Target, a DinB family protein from Ignavibacteria: MTRSENLVNFRRGFEKLRVALHNFTKQSFDFKPAPDKWSIREIILHLADSEAVGYTRCRKIIAEPATNINSYDQDIWAEELKYKDQDIDYALELFAQLRLSTFKLLEKIPEEKWSNYMIHPERGKITLDEWLAIYSNHVDVHINQMNRNFIEWQNTKSKTN

Starting minibinder: MSPIERILSILFNFGDSLSDNDSDDDDDDDDIGVFFNTGGMTAEQLKAAIEEMMEKIIRLLTR

Predicted complex (target, then binder):
């Protein structure tokens, strides 16, 4: 995909997420398909926190290029931050503002900045173009995950009747 | 194109090709999907497996 296509997908990510959430009943939000798999609530909280991490990384690529970043453990964050107990509405509001702020920044970035990079401890150099490709697809992947979770939840309802 | 962009492009394009057969093709791409899945997976099962792979990849890329 081109940078322009990725920018469009990035900007529309929150709208797609909000629309997708209308398909899920309240009773499905806390269903875990397996003990080691996230519920829909946990996926939404992950999306918000991952957006905040991405927000900082994007800005670091632009302003402080060629510097190291730290990875983080997404499963440890979900457990230790008690995602299962958190408010989805606050997470969605946070995601929306972080995404919009980052999009507004990216609209103004001159061409020469797009080859700037950060250094990931496991993946090495990640350019701004690669950052955009990753985060422009992030919501879509997790919407698919949430849809599969909802189908599994529905299957448990038909078995109990 | 970087390795990251190549991986994402290949996986998204392959998944879309399996699910979006009625727009660009004359006929019978569904038959190819069915043929590959007679021994192991339906087209729906294959799409789910690709989506689970994408889930793992995006988590590695965002960690």
């Amino acid at each position: 995909m081109t940078r322009s296509e990725n920018l469009v997908n990035f900007r529309r990510g929150f709208e797609k997420l909000r629309v997708a959430l209308h398909n899920f009943t309240k009773q499905s939000f806390d269903f875990k398909p397996a003990p080691d798999k996230w519920s829909i609530r946990e996926i939404i909280l992950h999306l918000a926190d991952s957006e905040a991490v991405g927000y900082t990384r994007c800005r670091k690529i632009i302003a402080e290029p060629a510097t190291n970043i730290n990875s983080y453990d997404q499963d440890i964050w979900a457990e230790e931050l008690k995602y299962k107990d958190q408010d989805i509405d606050y997470a969605l509001e946070l995601f929306a503002q972080l995404r919009l702020s980052t999009f507004k920044l990216l609209e103004k970035i001159p061409e020469e900045k797009w080859s700037n990079y950060m250094i990931h401890p496991e993946r090495g150099k990640i350019t701004l173009d690669e950052w955009l490709a990753i985060y422009s697809n992030h919501v879509d992947v997790h919407i698919n995950q949430m849809n599969r979770n909802f189908i599994e939840w529905q299957n448990t309802k038909s078995k109990t009747n | 194109m970087s390795p990251i962009e190549r991986i994402l492009s290949i996986l998204f394009n392959f998944g879309d090709s399996l699910s979006d057969n009625d727009s660009d093709d004359d006929d019978d791409d569904d038959d190819i999907g069915v043929f590959f899945n007679t021994g192991g997976m339906t087209a729906e099962q294959l799409k789910a497996a690709i989506e689970e792979m994408m889930e793992k990849i995006i988590r590695l890329l965002t960690r």

The site is mostly helical. The target's Ile134, His138 and Val141 offer a packing surface, with Glu130 at one end and Gln145 and Arg148 at the other. The binder lays helices 1 and 3 against it, while its C-terminal end reaches the target's Arg57, Gln74, His120 and Glu122.

All structures and outcomes here are computed, and none is measured. Each mutant is compared with the parent sequence, the best design up to that point. Changed residues always belong to the binder, and the partners they contact belong to the target.

## Mutant 1

Q: Is the predicted effect on affinity of Ile4 to Leu, Leu8 to Tyr, Glu52 to Ile and Glu55 to Asp positive, negative or null?

A: Strongly negative. In the parent, Ile4 and Leu8 rest on the target's Ile134, and Glu55 bonds with Gln145 and Arg148. The mutant cannot be placed reliably, so no single change can be blamed.

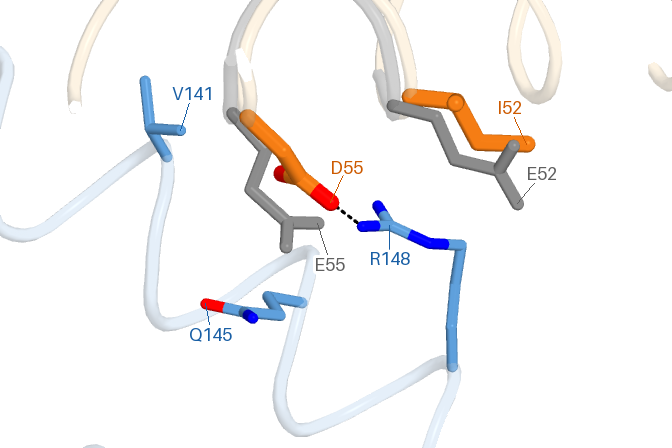
Glu55 to Asp and Glu52 to Ile near Val141, Gln145 and Arg148, with old side chains gray, new ones orange and target residues blue. Only one of the repeated predictions is pictured each time, with dashes for its possible hydrogen bonds; the text counts only contacts that most of the models share.

## Mutant 2

Q: What is the predicted binding consequence of Glu5 to Leu, Ser9 to Leu, Phe12 to Met and Ile58 to Met?

A: Improvement. Glu5 only grazed the target, whereas Leu5 packs against Glu130, Ala133 and Ile134. Met58 keeps isoleucine's partners and adds Asn137. Leu9 makes little contact, and Met12 gives up Val141. Better nonpolar coverage plausibly helps, though the credit is shared. All four changes carry forward.

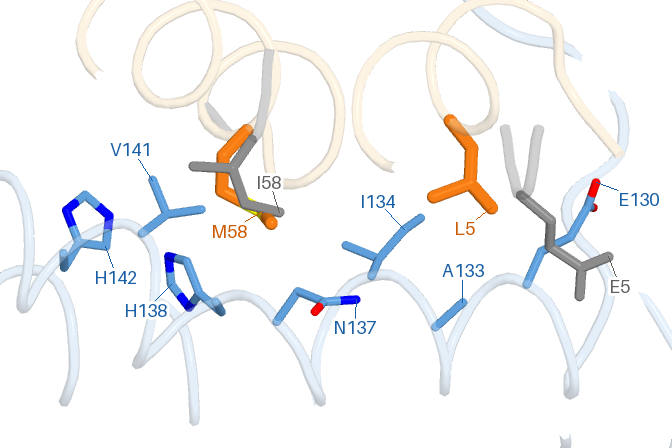
Ile58 to Met and Glu5 to Leu, with the target's Glu130, Ile134, Asn137 and Val141.

## Mutant 3

Q: How does predicted binding respond to Glu51 to Asp with Arg63 to Gln?

A: It is impaired. The shorter Asp51 loses the salt bridge to the target's Arg148, probably for lack of reach. At the binder's tip, Gln63 trades a salt bridge with Glu122 for a hydrogen bond. The parent stays.

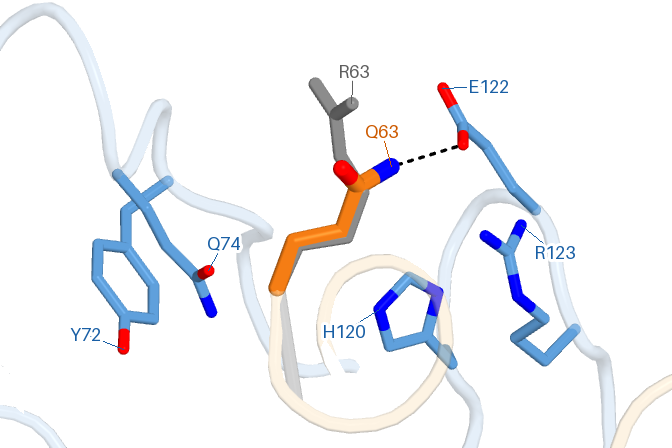
Arg63 to Gln beside the target's Tyr72, His120 and Glu122.

## Mutant 4

Q: Are Asp16 to Lys and Leu60 to Ile predicted to be positive, negative or null for affinity?

A: Positive. Position 16 has no lasting contact either way, and Ile60 loses a backbone hydrogen bond to the target's Arg123, though the binder's Leu61 now packs there. The contacts do not clearly explain the gain. Both changes are kept.

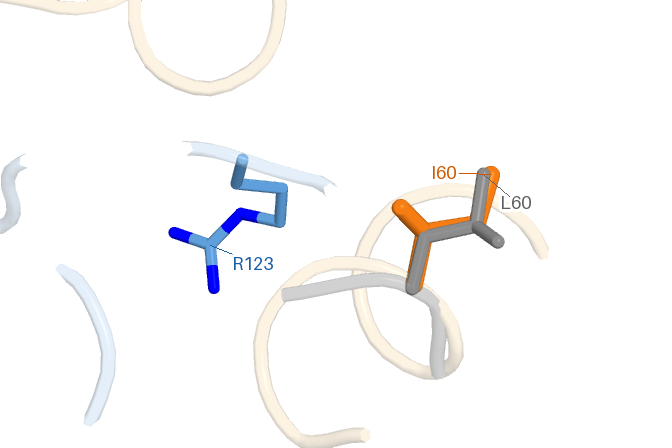
Leu60 to Ile beside the target's Arg123.

## Mutant 5

Q: Briefly, what is the predicted binding consequence of Met58 to Thr?

A: A steep decline. Threonine still meets the target's His138 and Val141 but loses Ile134 and Asn137, and the binder's Leu5 slips off Ala133 and Ile134. This lone change suggests that a small polar side chain cannot fill the centre of the interface. Met58 stays.

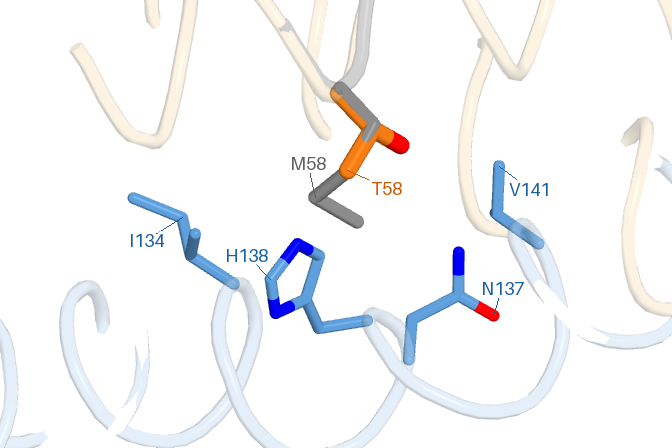
Met58 to Thr among the target's Ile134, Asn137, His138 and Val141.

## Mutant 6

Q: What is the predicted binding outcome of Leu11 to Gln with Arg63 to Gln?

A: Impaired binding. Gln63 loses a backbone bond to the target's His120. Position 11 has no stable target contact, but a polar residue there may unsettle helix 1, where Leu5 lets go of Glu130 and Ile134. Neither change is kept.

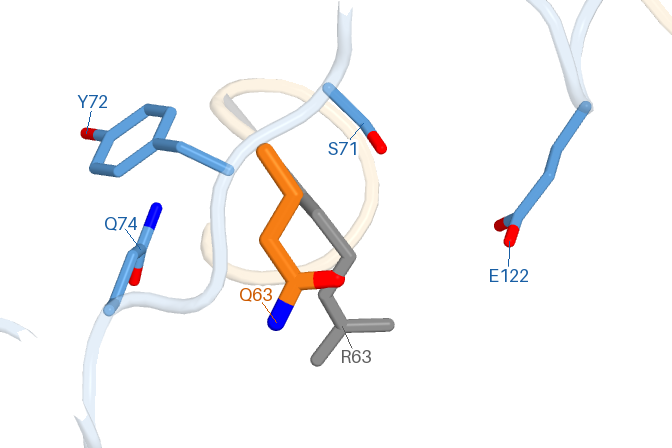
Arg63 to Gln near the target's Tyr72, Gln74 and Glu122.

## Mutant 7

Q: Is the modelled effect on affinity of Glu55 to Asn, Met58 to Phe, Arg59 to Tyr and Arg63 to Ser positive, negative or null?

A: Strongly negative. Asn55 loses the bonds to the target's Gln145 and Arg148, and Tyr59 loses the Asp75 salt bridge. Phe58 keeps methionine's partners. New hydrogen bonds from Tyr59 and Ser63 apparently cannot compensate, and the parent stands.

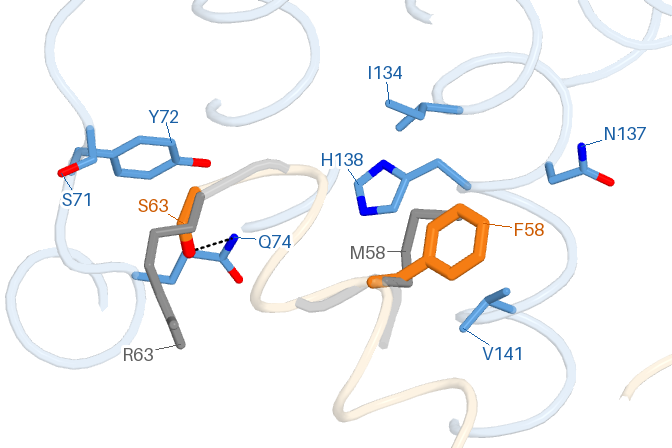
Arg63 to Ser and Met58 to Phe, with the target's Gln74, Ile134 and His138.

## Mutant 8

Q: What is the expected binding consequence of Met54 to Ala?

A: Improvement. Met54, in helix 3, only brushed the target's Val141 and Asn144. With alanine there, the binder's Met12 packs against Asp140 and Val141, so removing bulk may let a neighbour settle in. Ala54 joins the parent sequence.

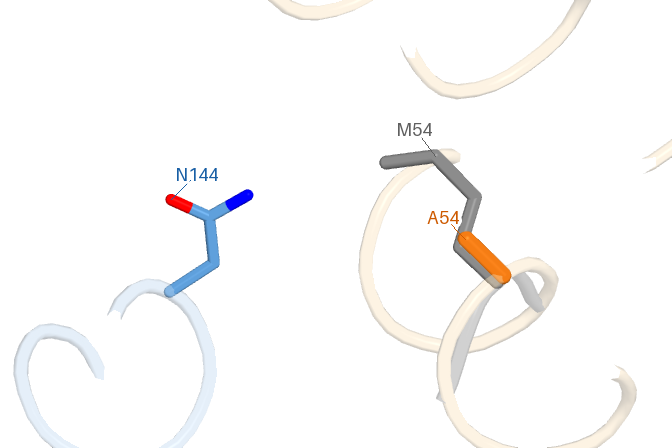
Met54 to Ala near the target's Asn144.

## Mutant 9

Q: How does predicted binding respond to Arg63 to Gln alone?

A: It is essentially unchanged. The salt bridge to the target's Glu122 becomes a hydrogen bond, while the backbone bonds to Arg57 and His120 hold. The charge seems dispensable, which casts suspicion on Asp51 and Gln11 in mutants 3 and 6, although their parents differed. Arg63 stays.

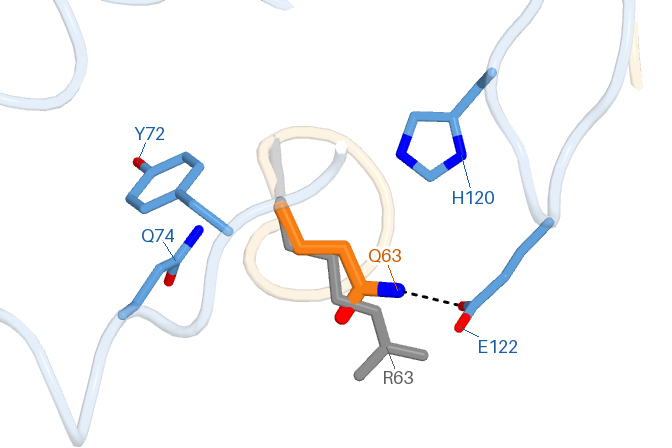
Arg63 to Gln beside the target's His120 and Glu122.

## Mutant 10

Q: Is the predicted effect on affinity of Leu9 to Asn, Glu51 to Gln, Met58 to Asn and Thr62 to His positive, negative or null?

A: Strongly negative. Each new residue makes a hydrogen bond, but Gln51 forfeits the salt bridge to the target's Arg148, Asn58 leaves Ile134, Asn137 and His138, and His62 loses Gln74. The new bonds seem a poor exchange, and none of the changes is kept.

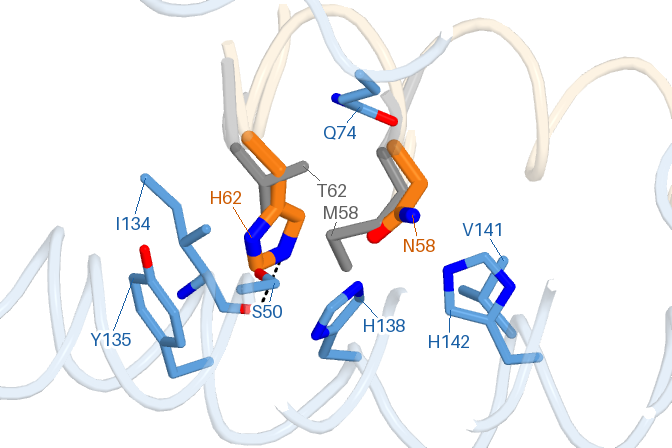
Thr62 to His and Met58 to Asn, with the target's Gln74, Ile134, His138 and His142.

## Mutant 11

Q: Briefly, what is the predicted binding consequence of Arg59 to Val with Arg63 to Met?

A: Essentially none. Val59 packs on the target's Gln74 instead of Trp38, and Met63 packs on His120 while keeping its backbone bonds. The salt bridges to Asp75 and Glu122 both vanish, suggesting that they are replaceable. The parent remains.

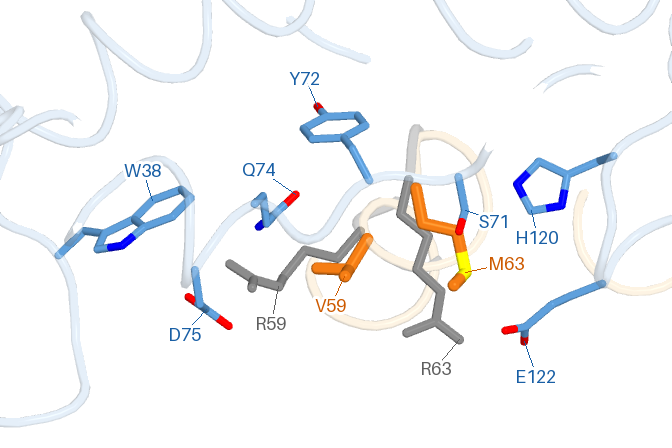
Arg63 to Met and Arg59 to Val, with the target's Trp38, Asp75, His120 and Glu122.

## Mutant 12

Q: What is the predicted binding outcome of Ser2 to Tyr, Glu52 to Gln, Glu55 to Met and Arg63 to Ser?

A: Impaired binding. Tyr2 and Ser63 gain contact with the target's Arg123, though Ser63 loses His120 and Glu122. Met55 packs against Val141 and Gln145 but cannot replace glutamate's hydrogen bond and salt bridge, one likely cost. The parent is retained.

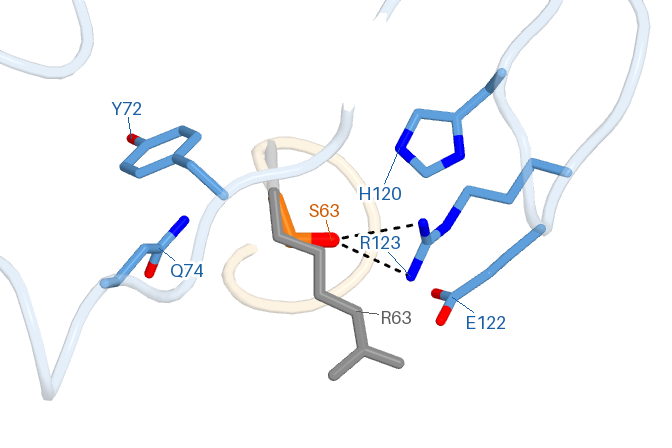
Arg63 to Ser near the target's His120, Glu122 and Arg123.

## Mutant 13

Q: Are Leu8 to Ile, Leu9 to Trp, Ala48 to His and Leu61 to Ile predicted to be positive, negative or null for affinity?

A: Strongly negative. Trp9 and His48 find new packing, but Ile61 loses its backbone bond to the target's Arg123. The binder's Met58 also leaves Ile134, and Thr62 leaves Tyr135 and His138, so helix 3 may sit less snugly. Nothing carries forward.

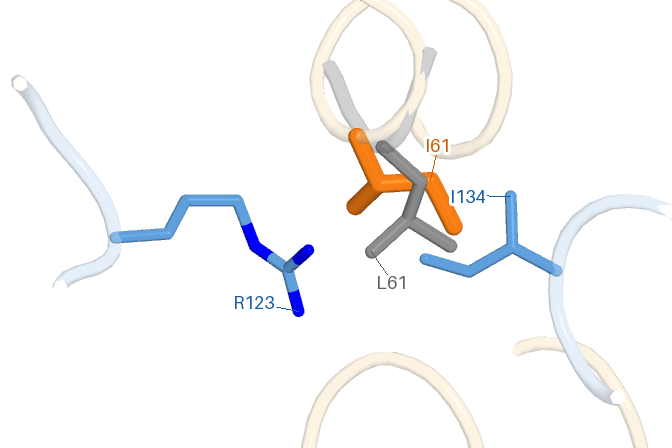
Leu61 to Ile beside the target's Arg123 and Ile134.

## Mutant 14

Q: Briefly, what is the modelled binding consequence of Leu5 to Lys with Glu55 to Arg?

A: A large decline. Lys5 gains a salt bridge to the target's Glu130 but loses Ala133. Arg55 loses the Gln145 hydrogen bond and puts positive charge where glutamate paired with Arg148, which probably repels it. The parent stays.

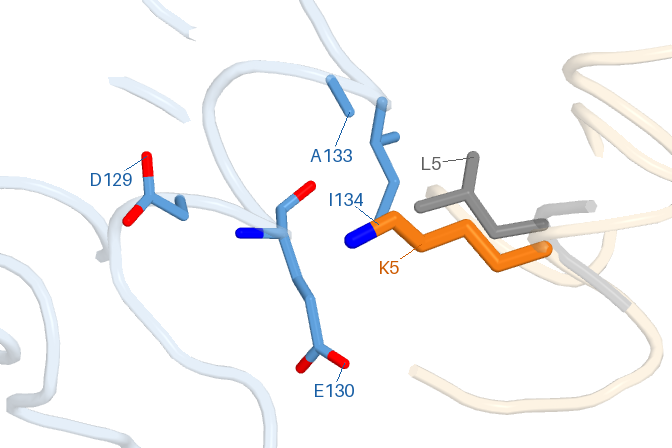
Leu5 to Lys near the target's Glu130, Ala133 and Ile134.

## Mutant 15

Q: How does predicted binding respond to Ala48 to Ile with Arg59 to Trp?

A: It is about the same. Ile48 packs on the target's Arg148 as Glu51 stops doing so. Trp59 exchanges Trp38 and Asp75 for packing and hydrogen bonds with Gln74. The trades appear to balance, and neither change is adopted.

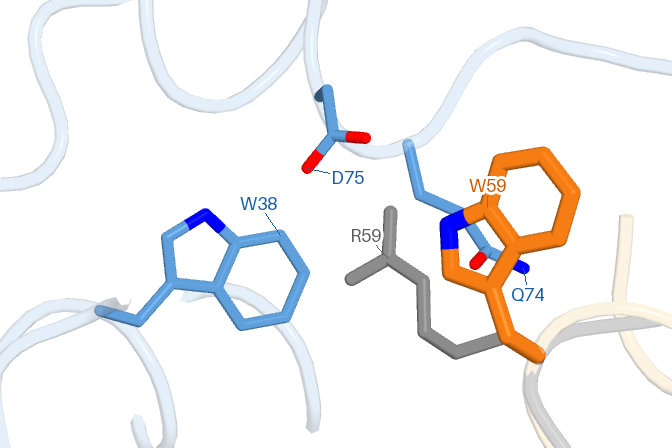
Arg59 to Trp among the target's Trp38, Gln74 and Asp75.

## Mutant 16

Q: Is the predicted effect on affinity of Leu8 to Ile with Thr62 to Tyr positive, negative or null?

A: Strongly negative, with no dependable placement on the target. Leu8 had only light contact, whereas Thr62 bonded to the target's Gln74 and nestled against Tyr135 and His138. Tyrosine may be too large there, though Ile8 could also contribute. The parent stands.

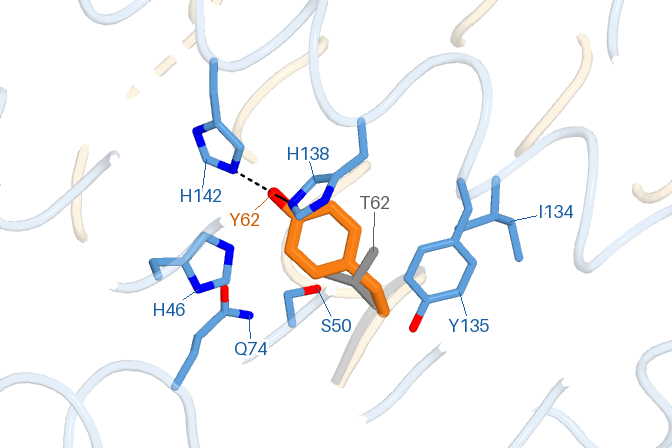
Thr62 to Tyr near the target's Gln74, Tyr135 and His138.

## Mutant 17

Q: Briefly, what is the expected binding consequence of Leu5 to Phe with Met58 to Asn?

A: A sharp decline. Phe5 keeps the target's Ala133 and Ile134 but loses Glu130. Asn58 bonds to His142 while abandoning Ile134, Asn137 and His138, echoing the packing lost with Thr58. Both changes are dropped.

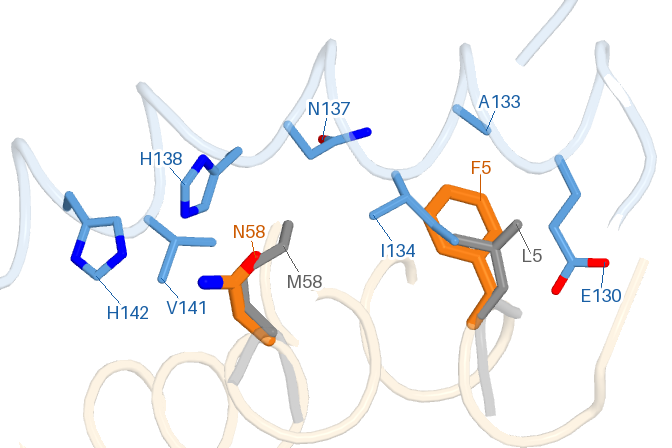
Met58 to Asn and Leu5 to Phe, with the target's Ala133, Ile134, Val141 and His142.

## Mutant 18

Q: What is the predicted binding outcome of Glu51 to Ile with Glu55 to Asp?

A: Impaired binding. Ile51 still packs but has no charge, and Asp55 seems too short to hold the target's Gln145 and Arg148. Both salt bridges go, and a new one from the binder's Glu44 to Arg148 apparently falls short. The parent remains.

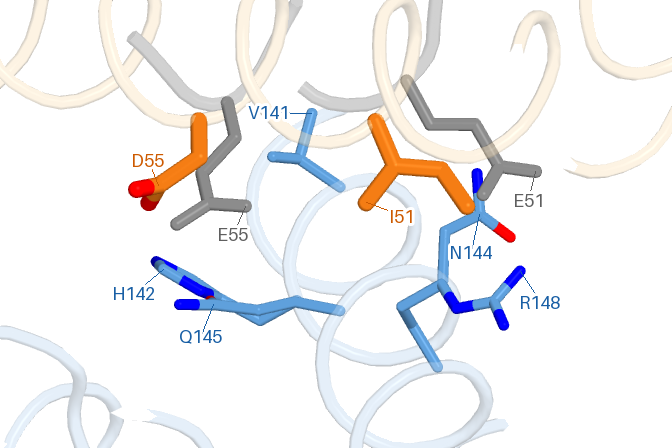
Glu51 to Ile and Glu55 to Asp, with the target's Asn144, Gln145 and Arg148.

## Mutant 19

Q: Is the predicted effect on affinity of Glu51 to Asp with Arg63 to Glu positive, negative or null?

A: Strongly negative, and the complex is too uncertain to read contacts from. Asp51 may again miss the target's Arg148, while Glu63 could repel Glu122, arginine's former partner. Neither change is kept.

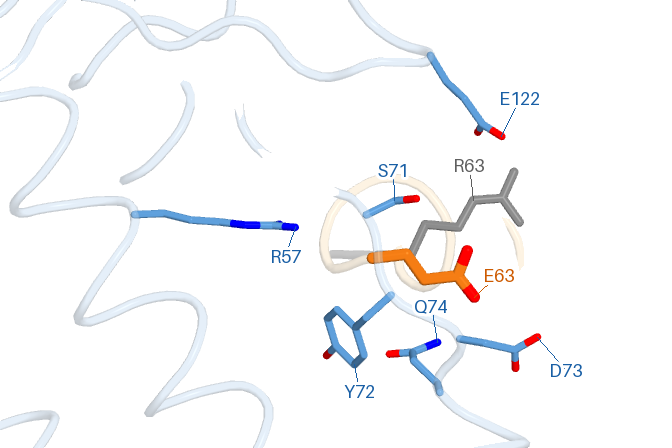
Arg63 to Glu near the target's Arg57, Asp73 and Glu122.

## What the target wants

The best design is mutant 8, which includes the changes from mutants 2 and 4. Its interface is modelled confidently, and it is predicted to bind far better than the start.

Final sequence: MSPILRILLILMNFGKSLSDNDSDDDDDDDDIGVFFNTGGMTAEQLKAAIEEMAEKIMRILTR

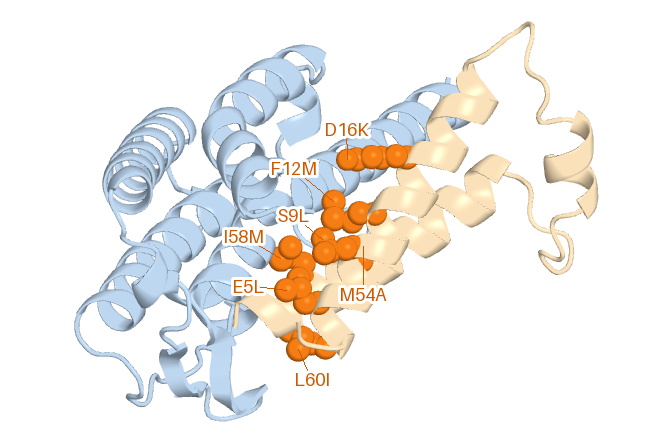
The final complex, with the target pale blue, the binder pale orange and side chains that differ from the start as orange spheres.

The predictions favor nonpolar side chains along the target's central helix: the binder's Leu5 on Ala133 and Ile134, Met12 on Asp140 and Val141, Leu61 on Arg123 and Ile134, and Met58 spanning Ile134 to Val141. A small Ala54 appears to leave useful room.

They also favor full-length glutamates at binder positions 51 and 55, facing the target's Arg148, and a compact Thr62 against Gln74, Tyr135 and His138. That evidence comes from combined changes, so it is less direct. Positions 59 and 63 look more tolerant, with 63 seemingly holding on through its backbone.

The predictions argue against small polar residues at 58, shortening or removing the acids at 51 and 55, bulky rings at 62, and probably negative charge at 63.